Q: A histidine sits on a strand of CusF, a copper binding protein from Alphaproteobacteria, where a nanobody is modelled to dock. Here are the sequences.

Target: MKKILPAILLAIATAGASQPAFAHGATQPKHGGIVSMSGETLFELVNAPTGIQLFVVDDDEPVVATAMTAKLSLDAGGKTQNIMLKPAAGNRFDGPVLKLKPGAKLGVLVIDKTSQAHLGTTFIIK

Starting nanobody: QVQLVETGGGLVQPGGSLRLSCTASGFTIKDKIMTWYRQAPGKQRELVAVIFQGFNFINYTDSVRGRFTISRDNTKNMVYLQMNSLKPEDTAVYYCNVGSGSSWGQGTQVTVSS

Predicted starting complex, target first:
Amino acid sequence: MKKILPAILLAIATAGASQPAFAHGATQPKHGGIVSMSGETLFELVNAPTGIQLFVVDDDEPVVATAMTAKLSLDAGGKTQNIMLKPAAGNRFDGPVLKLKPGAKLGVLVIDKTSQAHLGTTFIIK
Amino acid sequence: QVQLVETGGGLVQPGGSLRLSCTASGFTIKDKIMTWYRQAPGKQRELVAVIFQGFNFINYTDSVRGRFTISRDNTKNMVYLQMNSLKPEDTAVYYCNVGSGSSWGQGTQVTVSS
């Protein structure tokens, strides 16, 4: 107990001197999914038991899901299968339950209904 | 600096074909999602085609599916749009784009008319 106290102080010191471990390569997931950055846009994909969830943050601002359309693309036997996601609360888009194998590639396309600007990324399932 | 230059537009009869080219400079397209948009007079700019990283992920707006083909040549840093079976409603200025935060080029005019 008492001899472990230096380790606790070391942990506090590292927290106080913490550098952004993610500074140039990665951002931690907020929803337990996989993260992909494309330009200034962060996408997080969660393959939940209830279905696919996509969270989108553009230039550090969560998007308004109801102001956008979101499409998920899958490689299905050499053809692209497209699935429209439904806007949900906040910056979440919801999709169906999918059986995704490790190595599966998914394309994400999000379009602002008013401006027609697009945001997008590609995921590889682990 | 990022630049995208569209070429290959012109006047064509219904049922005809055109191939548009997009030359990128100031960045490499290899790791980018590249898109074609079009804007008809008095209309909002609309997405036409998307090519993701890798050739297996390609999307089209419904009105052009089966008629248009997007492709890329990473060694030439170019994106293409092959347009077949052209219709008058395809008349627009066509733009390529690299998405988030990018500027638009001047575009290339496609006119489909008898």
């Amino acid at each position: 107990m008492k001899k472990i106290l230096p380790a606790i102080l070391l942990a506090i010191a590292t927290a106080g001197a913490s550098q952004p471990a993610f500074a140039h390569g990665a951002t931690q997931p907020k929803h337990g999914g996989i993260v992909s950055m494309s330009g200034e846009t962060l996408f997080e994909l969660v393959n939940a038991p209830t279905g696919i969830q996509l969270f989108v943050v553009d230039d550090d601002e969560p998007v308004v899901a109801t102001a956008m359309t979101a499409k998920l693309s899958l490689d299905a036997g050499g053809k692209t299968q497209n699935i429209m996601l439904k806007p949900a609360a906040g910056n979440r888009f919801d999709g169906p339950v999918l059986k995704l194998k490790p190595g599966a590639k998914l394309g994400v396309l999000v379009i602002d209904k008013t401006s027609q600007a697009h945001l997008g990324t590609t995921f590889i399932i682990k | 600096q990022v630049q995208l230059v569209e070429t290959g537009g012109g006047l064509v009869q219904p049922g005809g074909s055109l191939r548009l080219s997009c030359t990128a400079s100031g960045f490499t397209i290899k790791d980018k999602i590249m898109t074609w948009y079009r804007q008809a007079p008095g209309k909002q700019r609309e997405l036409v085609a998307v090519i993701f990283q890798g050739f297996n992920f390609i999307n089209y707006t419904d009105s052009v599916r089966g008629r248009f083909t997007i492709s890329r040549d990473n060694t030439k840093n170019m994106v293409y749009l092959q347009m077949n079976s052209l219709k008058p409603e395809d008349t627009a200025v066509y733009y390529c784009n690299v998405g988030s935060g990018s500027s638009w080029g001047q575009g290339t005019q496609v006119t489909v008319s008898s």

A: Every structure and outcome here is a model's prediction, untested by experiment. Numbering is sequential along each chain, not an antibody scheme. That histidine is target His118, initially hydrogen-bonded to the binder's framework Tyr37.

Q: Does the first trial, F52W in CDR2, weaken binding?

A: Yes, it is predicted to. Binder Phe52 rests on target Gly107 and Val108, and glycine leaves the strand open to a flat ring. Tryptophan may be too large, though the variant has no reliable pose to confirm that.

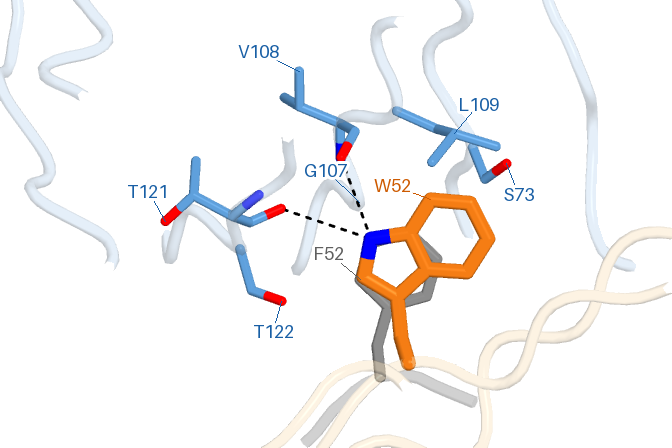
F52W near target Gly107 and Val108, with the old side chain gray, the new one orange and target residues blue. Here and below, any dashes link polar atoms that lie close in one sampled model; the text goes by what most predictions agree on, which may be fewer bonds.

Q: Would you expect F57Y, also in CDR2, to help?

A: No, it should hinder engagement greatly. Binder Phe57 lies against target Leu74, Asp75, Lys105 and Leu106. Tyrosine adds a hydroxyl that may be costly to bury, and the docking becomes uncertain.

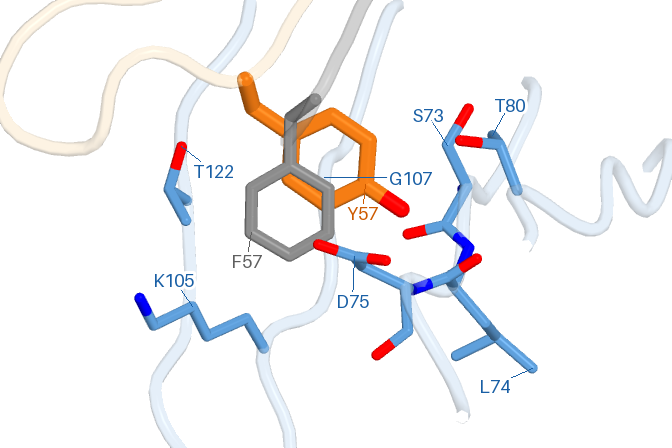
F57Y with target Leu74, Asp75 and Lys105.

Q: I'm considering ordering I33M with G54S and G101S. Better or worse?

A: Worse; predicted binding drops. Binder Ile33, in CDR1, contacts target Gly120 and Thr121, while neither binder glycine makes steady contact. With three substitutions and no dependable pose, the cause is unclear.

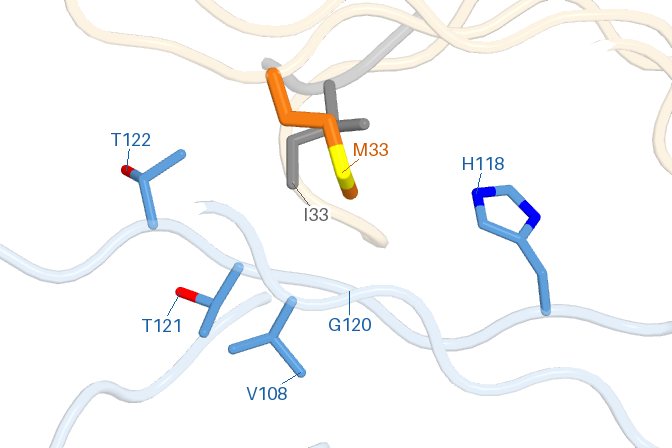
I33M with target Gly120 and Thr121.

Q: Does F52T make a weaker binder?

A: Yes, much weaker in the prediction, with no settled pose. Threonine probably cannot cover target Gly107 and Val108 as the ring does.

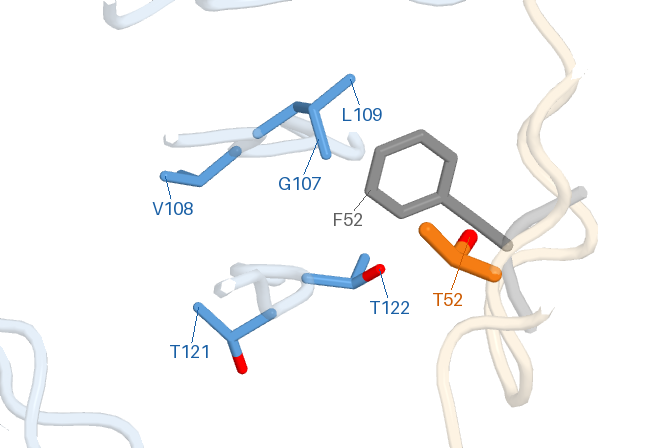
F52T with target Gly107, Val108 and Leu109.

Q: Should I33P help engagement?

A: No, it should hinder it severely. Proline restricts the backbone and may spoil the fit against target Gly120 and Thr121, but no credible pose emerges.

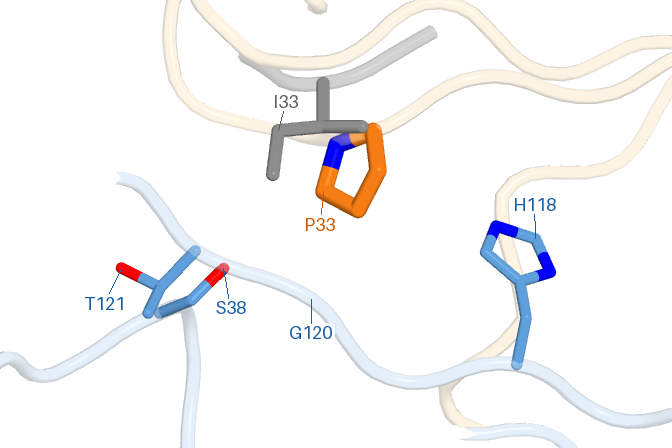
I33P with target His118, Gly120 and Thr121.

Q: Would F52W, F57Y and N97F together bind better or worse than the running best?

A: Worse, as computed. The first two each hurt alone. Binder Asn97, in CDR3, only grazes target His118, and without a trustworthy pose its replacement cannot be judged.

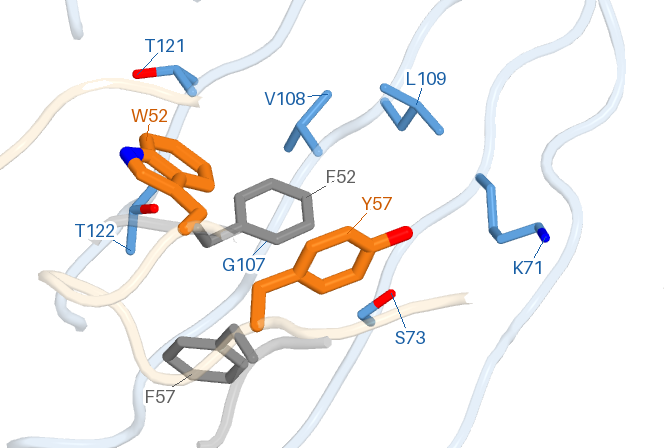
F57Y and F52W laid onto the earlier pose, near target Ser73, Gly107 and Val108.

Q: Does G99Y in CDR3 weaken the binder?

A: Yes, predicted binding falls sharply. Binder Gly99 just brushes target His118. A large ring could crowd that spot or distort the loop; the docking is too uncertain to say.

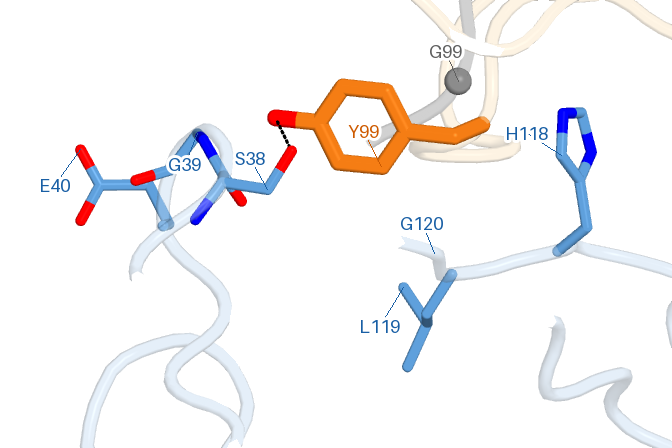
G99Y with target His118, Leu119 and Gly120.

Q: Would you expect F57Y, I58A and N97F together to help?

A: Yes, they should help greatly, and this becomes the running best. Binder Phe97 now packs against target His118, plausibly because an aromatic ring suits the flat imidazole. Binder Tyr57 hydrogen-bonds to target Ser73 and lies against Asp75, Lys105, Gly107 and Thr122. Binder Ala58 gives up isoleucine's faint contact with target Thr80.

The pose also shifts. Binder Gln53 gains a hydrogen bond to target Ser38, binder Ile33 trades target Thr121 for Leu109 and Leu119, and binder Tyr37 loses its bond to the target's Gln116 backbone. This trial cannot credit any single substitution.

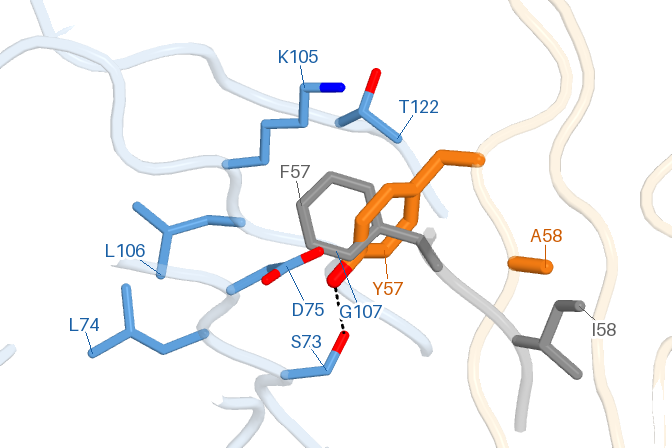
F57Y and I58A with target Ser73, Asp75, Lys105 and Gly107.

Q: With those three carried forward, would ordering Q53L in CDR2 get me better or worse binding?

A: Far worse, by prediction. Leucine cannot make binder Gln53's hydrogen bond to target Ser38, which may explain why no clear pose remains.

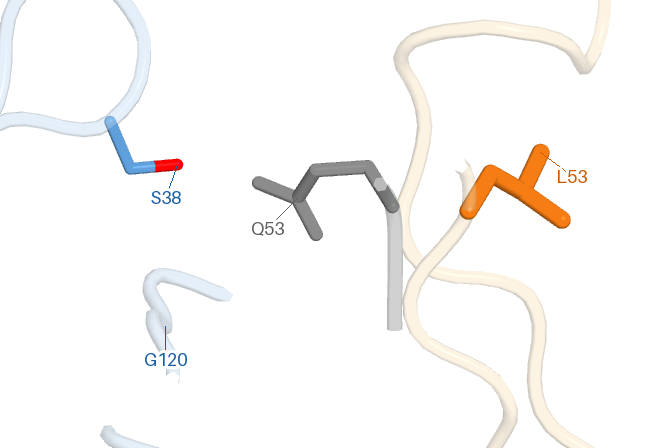
Q53L laid onto the earlier pose, near target Ser38 and Gly120.

Q: Do Y57N, F97L and G99R together weaken binding?

A: Yes, the expected loss is large, and the pose is unresolved. The binder gives up rings against target Gly107 and His118 and adds a long, charged side chain near His118. Any of these could be responsible.

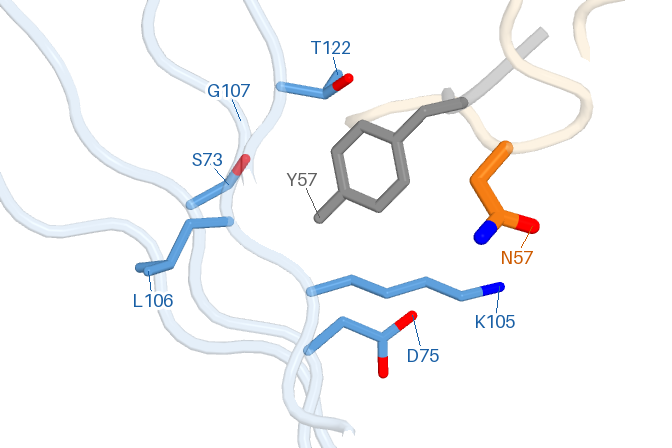
Y57N laid onto the earlier pose, near target Ser73, Asp75 and Gly107.

Q: Would I33N help?

A: No, it should hinder engagement badly. Binder Ile33 now sits on target Leu109, Leu119 and Gly120. A polar amide probably suits this hydrophobic patch poorly, though the variant's placement is uncertain.

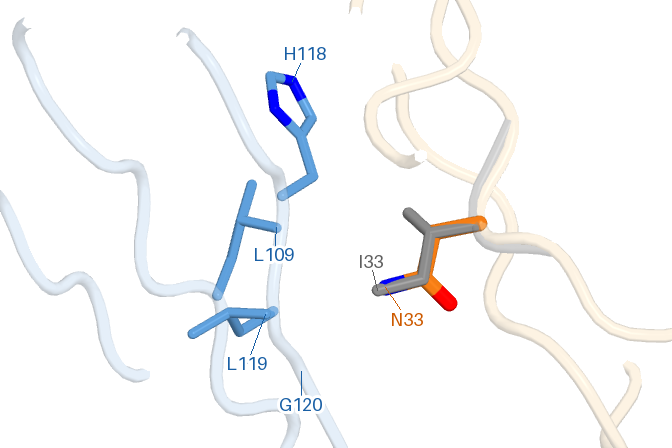
I33N laid onto the earlier pose, near target Leu109, Leu119 and Gly120.

Q: And if I order Y57F, is it better or worse than the running best?

A: Better; predicted binding improves, making this the running best. The ring loses its hydrogen bond to target Ser73 but packs against that residue, Asp75, Lys105, Leu106 and Gly107. Binder Asn59 gains hydrogen bonds to target Thr80 and the Gln81 backbone. The hydroxyl apparently costs more than it returns, so the earlier gain seems to come from I58A, N97F or both, which stay.

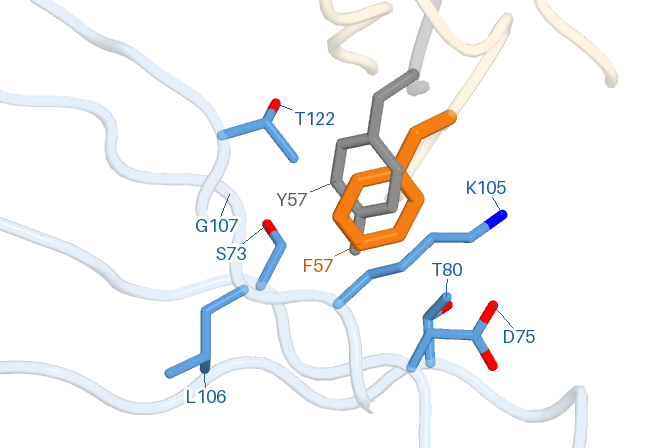
Y57F with target Ser73, Asp75, Lys105, Leu106 and Gly107.

Q: Does F52H make this binder weaker?

A: Yes, far weaker as modelled. Histidine keeps contact with target Gly107 and Val108 but loses Ser73. Binder Asn59 loses its new bonds, and binder Tyr60 its backbone bond to target Asn82. The smaller, polar ring may seat CDR2 less well.

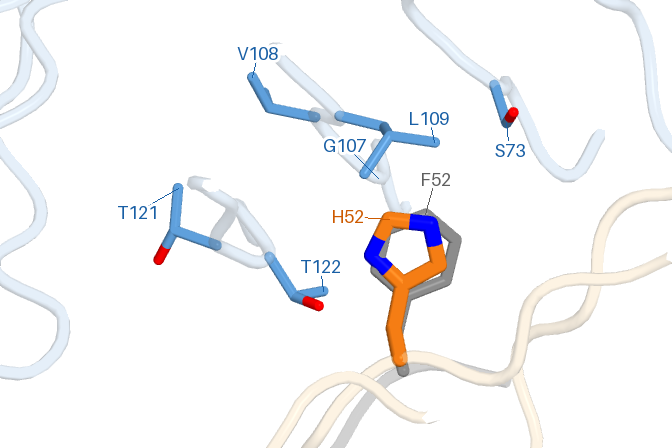
F52H with target Ser73, Gly107 and Val108.

Q: Should F55S, F57Y and G99K together help?

A: No, they should hinder engagement greatly, leaving no convincing pose. Serine removes the binder's CDR2 ring from target Thr122 and Ile124, and the hydroxyl returns at 57. Lysine may disturb binder Gly99's backbone hydrogen bond with the target's His118 backbone. Their effects cannot be separated.

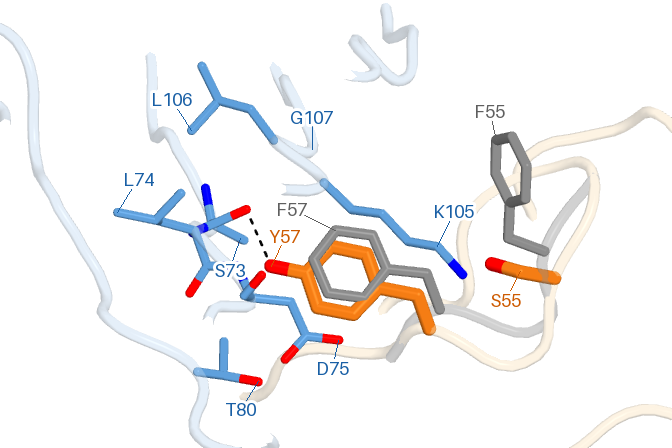
F57Y and F55S with target Ser73, Asp75 and Lys105.

Q: Is F97L a better or worse variant to order?

A: Much worse; computed binding drops. Binder Phe97 covers target Gln116 and His118, whereas leucine reaches only His118. Despite new packing elsewhere, binder Gln53 and Asn59 lose their bonds to target Ser38 and Thr80. Hydrophobicity alone seems insufficient.

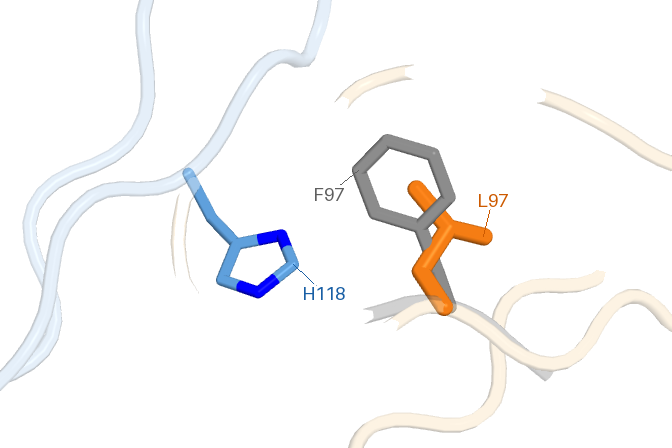
F97L near target His118, with the old binder laid onto the new pose.

Q: Does F97R weaken binding?

A: Yes, greatly, in the prediction. Arginine hydrogen-bonds to the target's Gln116 backbone but gives up the packing on His118, and the bonds to target Ser38, Thr80 and Gln81 disappear. As with leucine, this suggests the ring helps hold the whole pose.

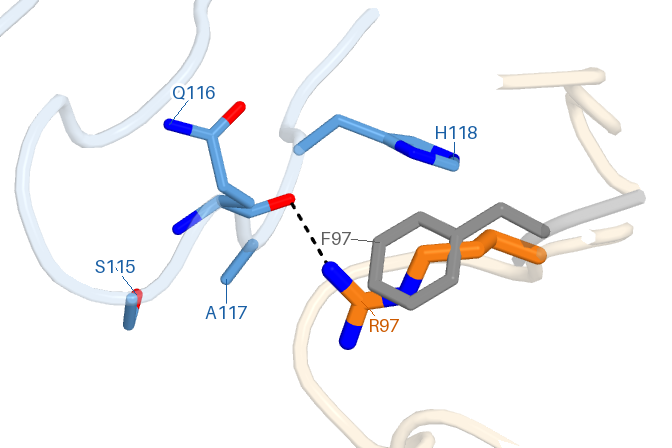
F97R with target Gln116, Ala117 and His118.

Q: Would you expect F52Y, G99D and G101R together to help?

A: No, they should hinder engagement considerably. Binder Tyr52 hydrogen-bonds to target Ser73 but leaves Val108. Binder Asp99 lacks glycine's backbone bond to target His118, and binder Arg101 merely skims target Glu40, where glycine skimmed Ser115. Bonds to target Thr80, Gln81 and Asn82 also go, with no single substitution clearly responsible.

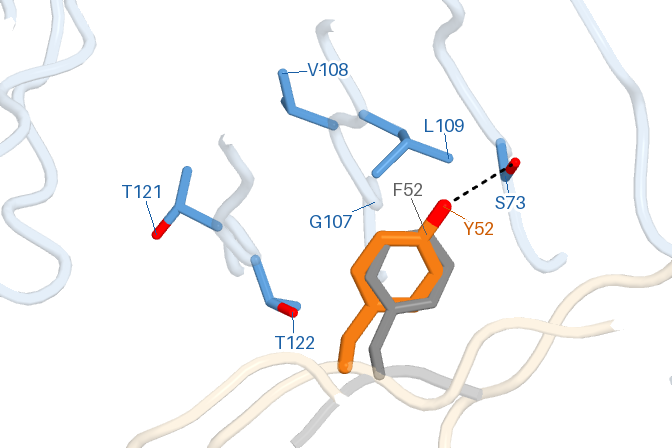
F52Y with target Ser73, Gly107 and Val108.

Q: Would ordering G99A give better or worse binding?

A: Far worse, the prediction says. Alanine packs on target His118 in place of the backbone hydrogen bond, and binder Asn59 and Tyr60 lose bonds to target Thr80, Gln81 and Asn82. Even a methyl group may obstruct the close approach glycine allows, which also fits the tyrosine result.

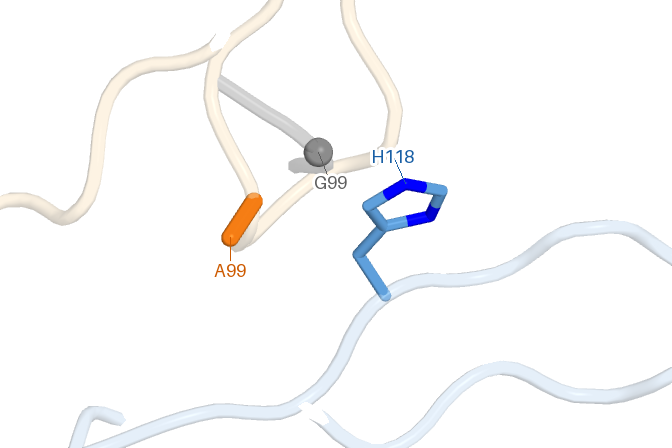
G99A near target His118, with the old binder laid onto the new pose.

Q: Which design is best overall?

A: The one from the Y57F trial, which differs from the start only by I58A and N97F. It is predicted to bind far better, with a confidently modelled interface.

Final nanobody: QVQLVETGGGLVQPGGSLRLSCTASGFTIKDKIMTWYRQAPGKQRELVAVIFQGFNFANYTDSVRGRFTISRDNTKNMVYLQMNSLKPEDTAVYYCFVGSGSSWGQGTQVTVSS

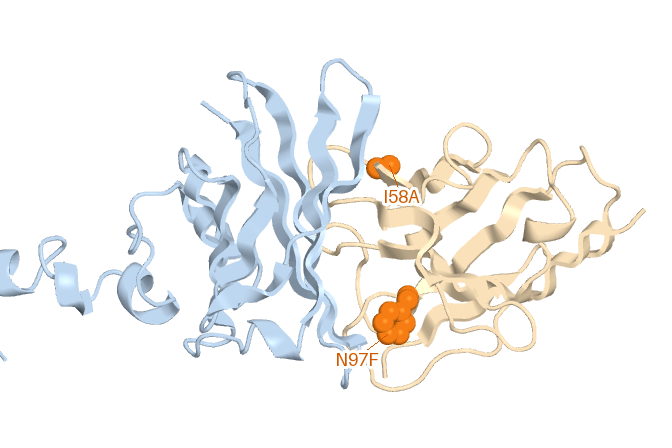
The final complex, with the target pale blue, the binder pale orange and side chains that differ from the start as orange spheres.

Q: What does this target want from a binder?

A: The predictions favor flat, nonpolar rings against its strands: binder Phe52 and Phe57 around target Ser73 and Gly107, and Phe97 against target His118. Binder Phe55 also covers target Thr122 and Ile124, and Ile33 supplies a branched hydrophobe for target Leu109 and Gly120. Binder Ala58 accompanies the gain, but its own contribution is unknown.

They also favor polar partners around that packing: binder Gln53 for target Ser38, Tyr37 for His118, and Asn59, Asp62, Arg65 and the Tyr60 backbone for the target's Thr80 to Asn82 stretch. Glycine at binder position 99 lets its backbone pair with that of target His118.

They disfavor replacing the phenylalanines at 52, 57 or 97, putting proline or asparagine at 33, removing the polar group at 53, and adding a side chain at 99. In these models, a new hydrogen bond does not make up for lost ring packing.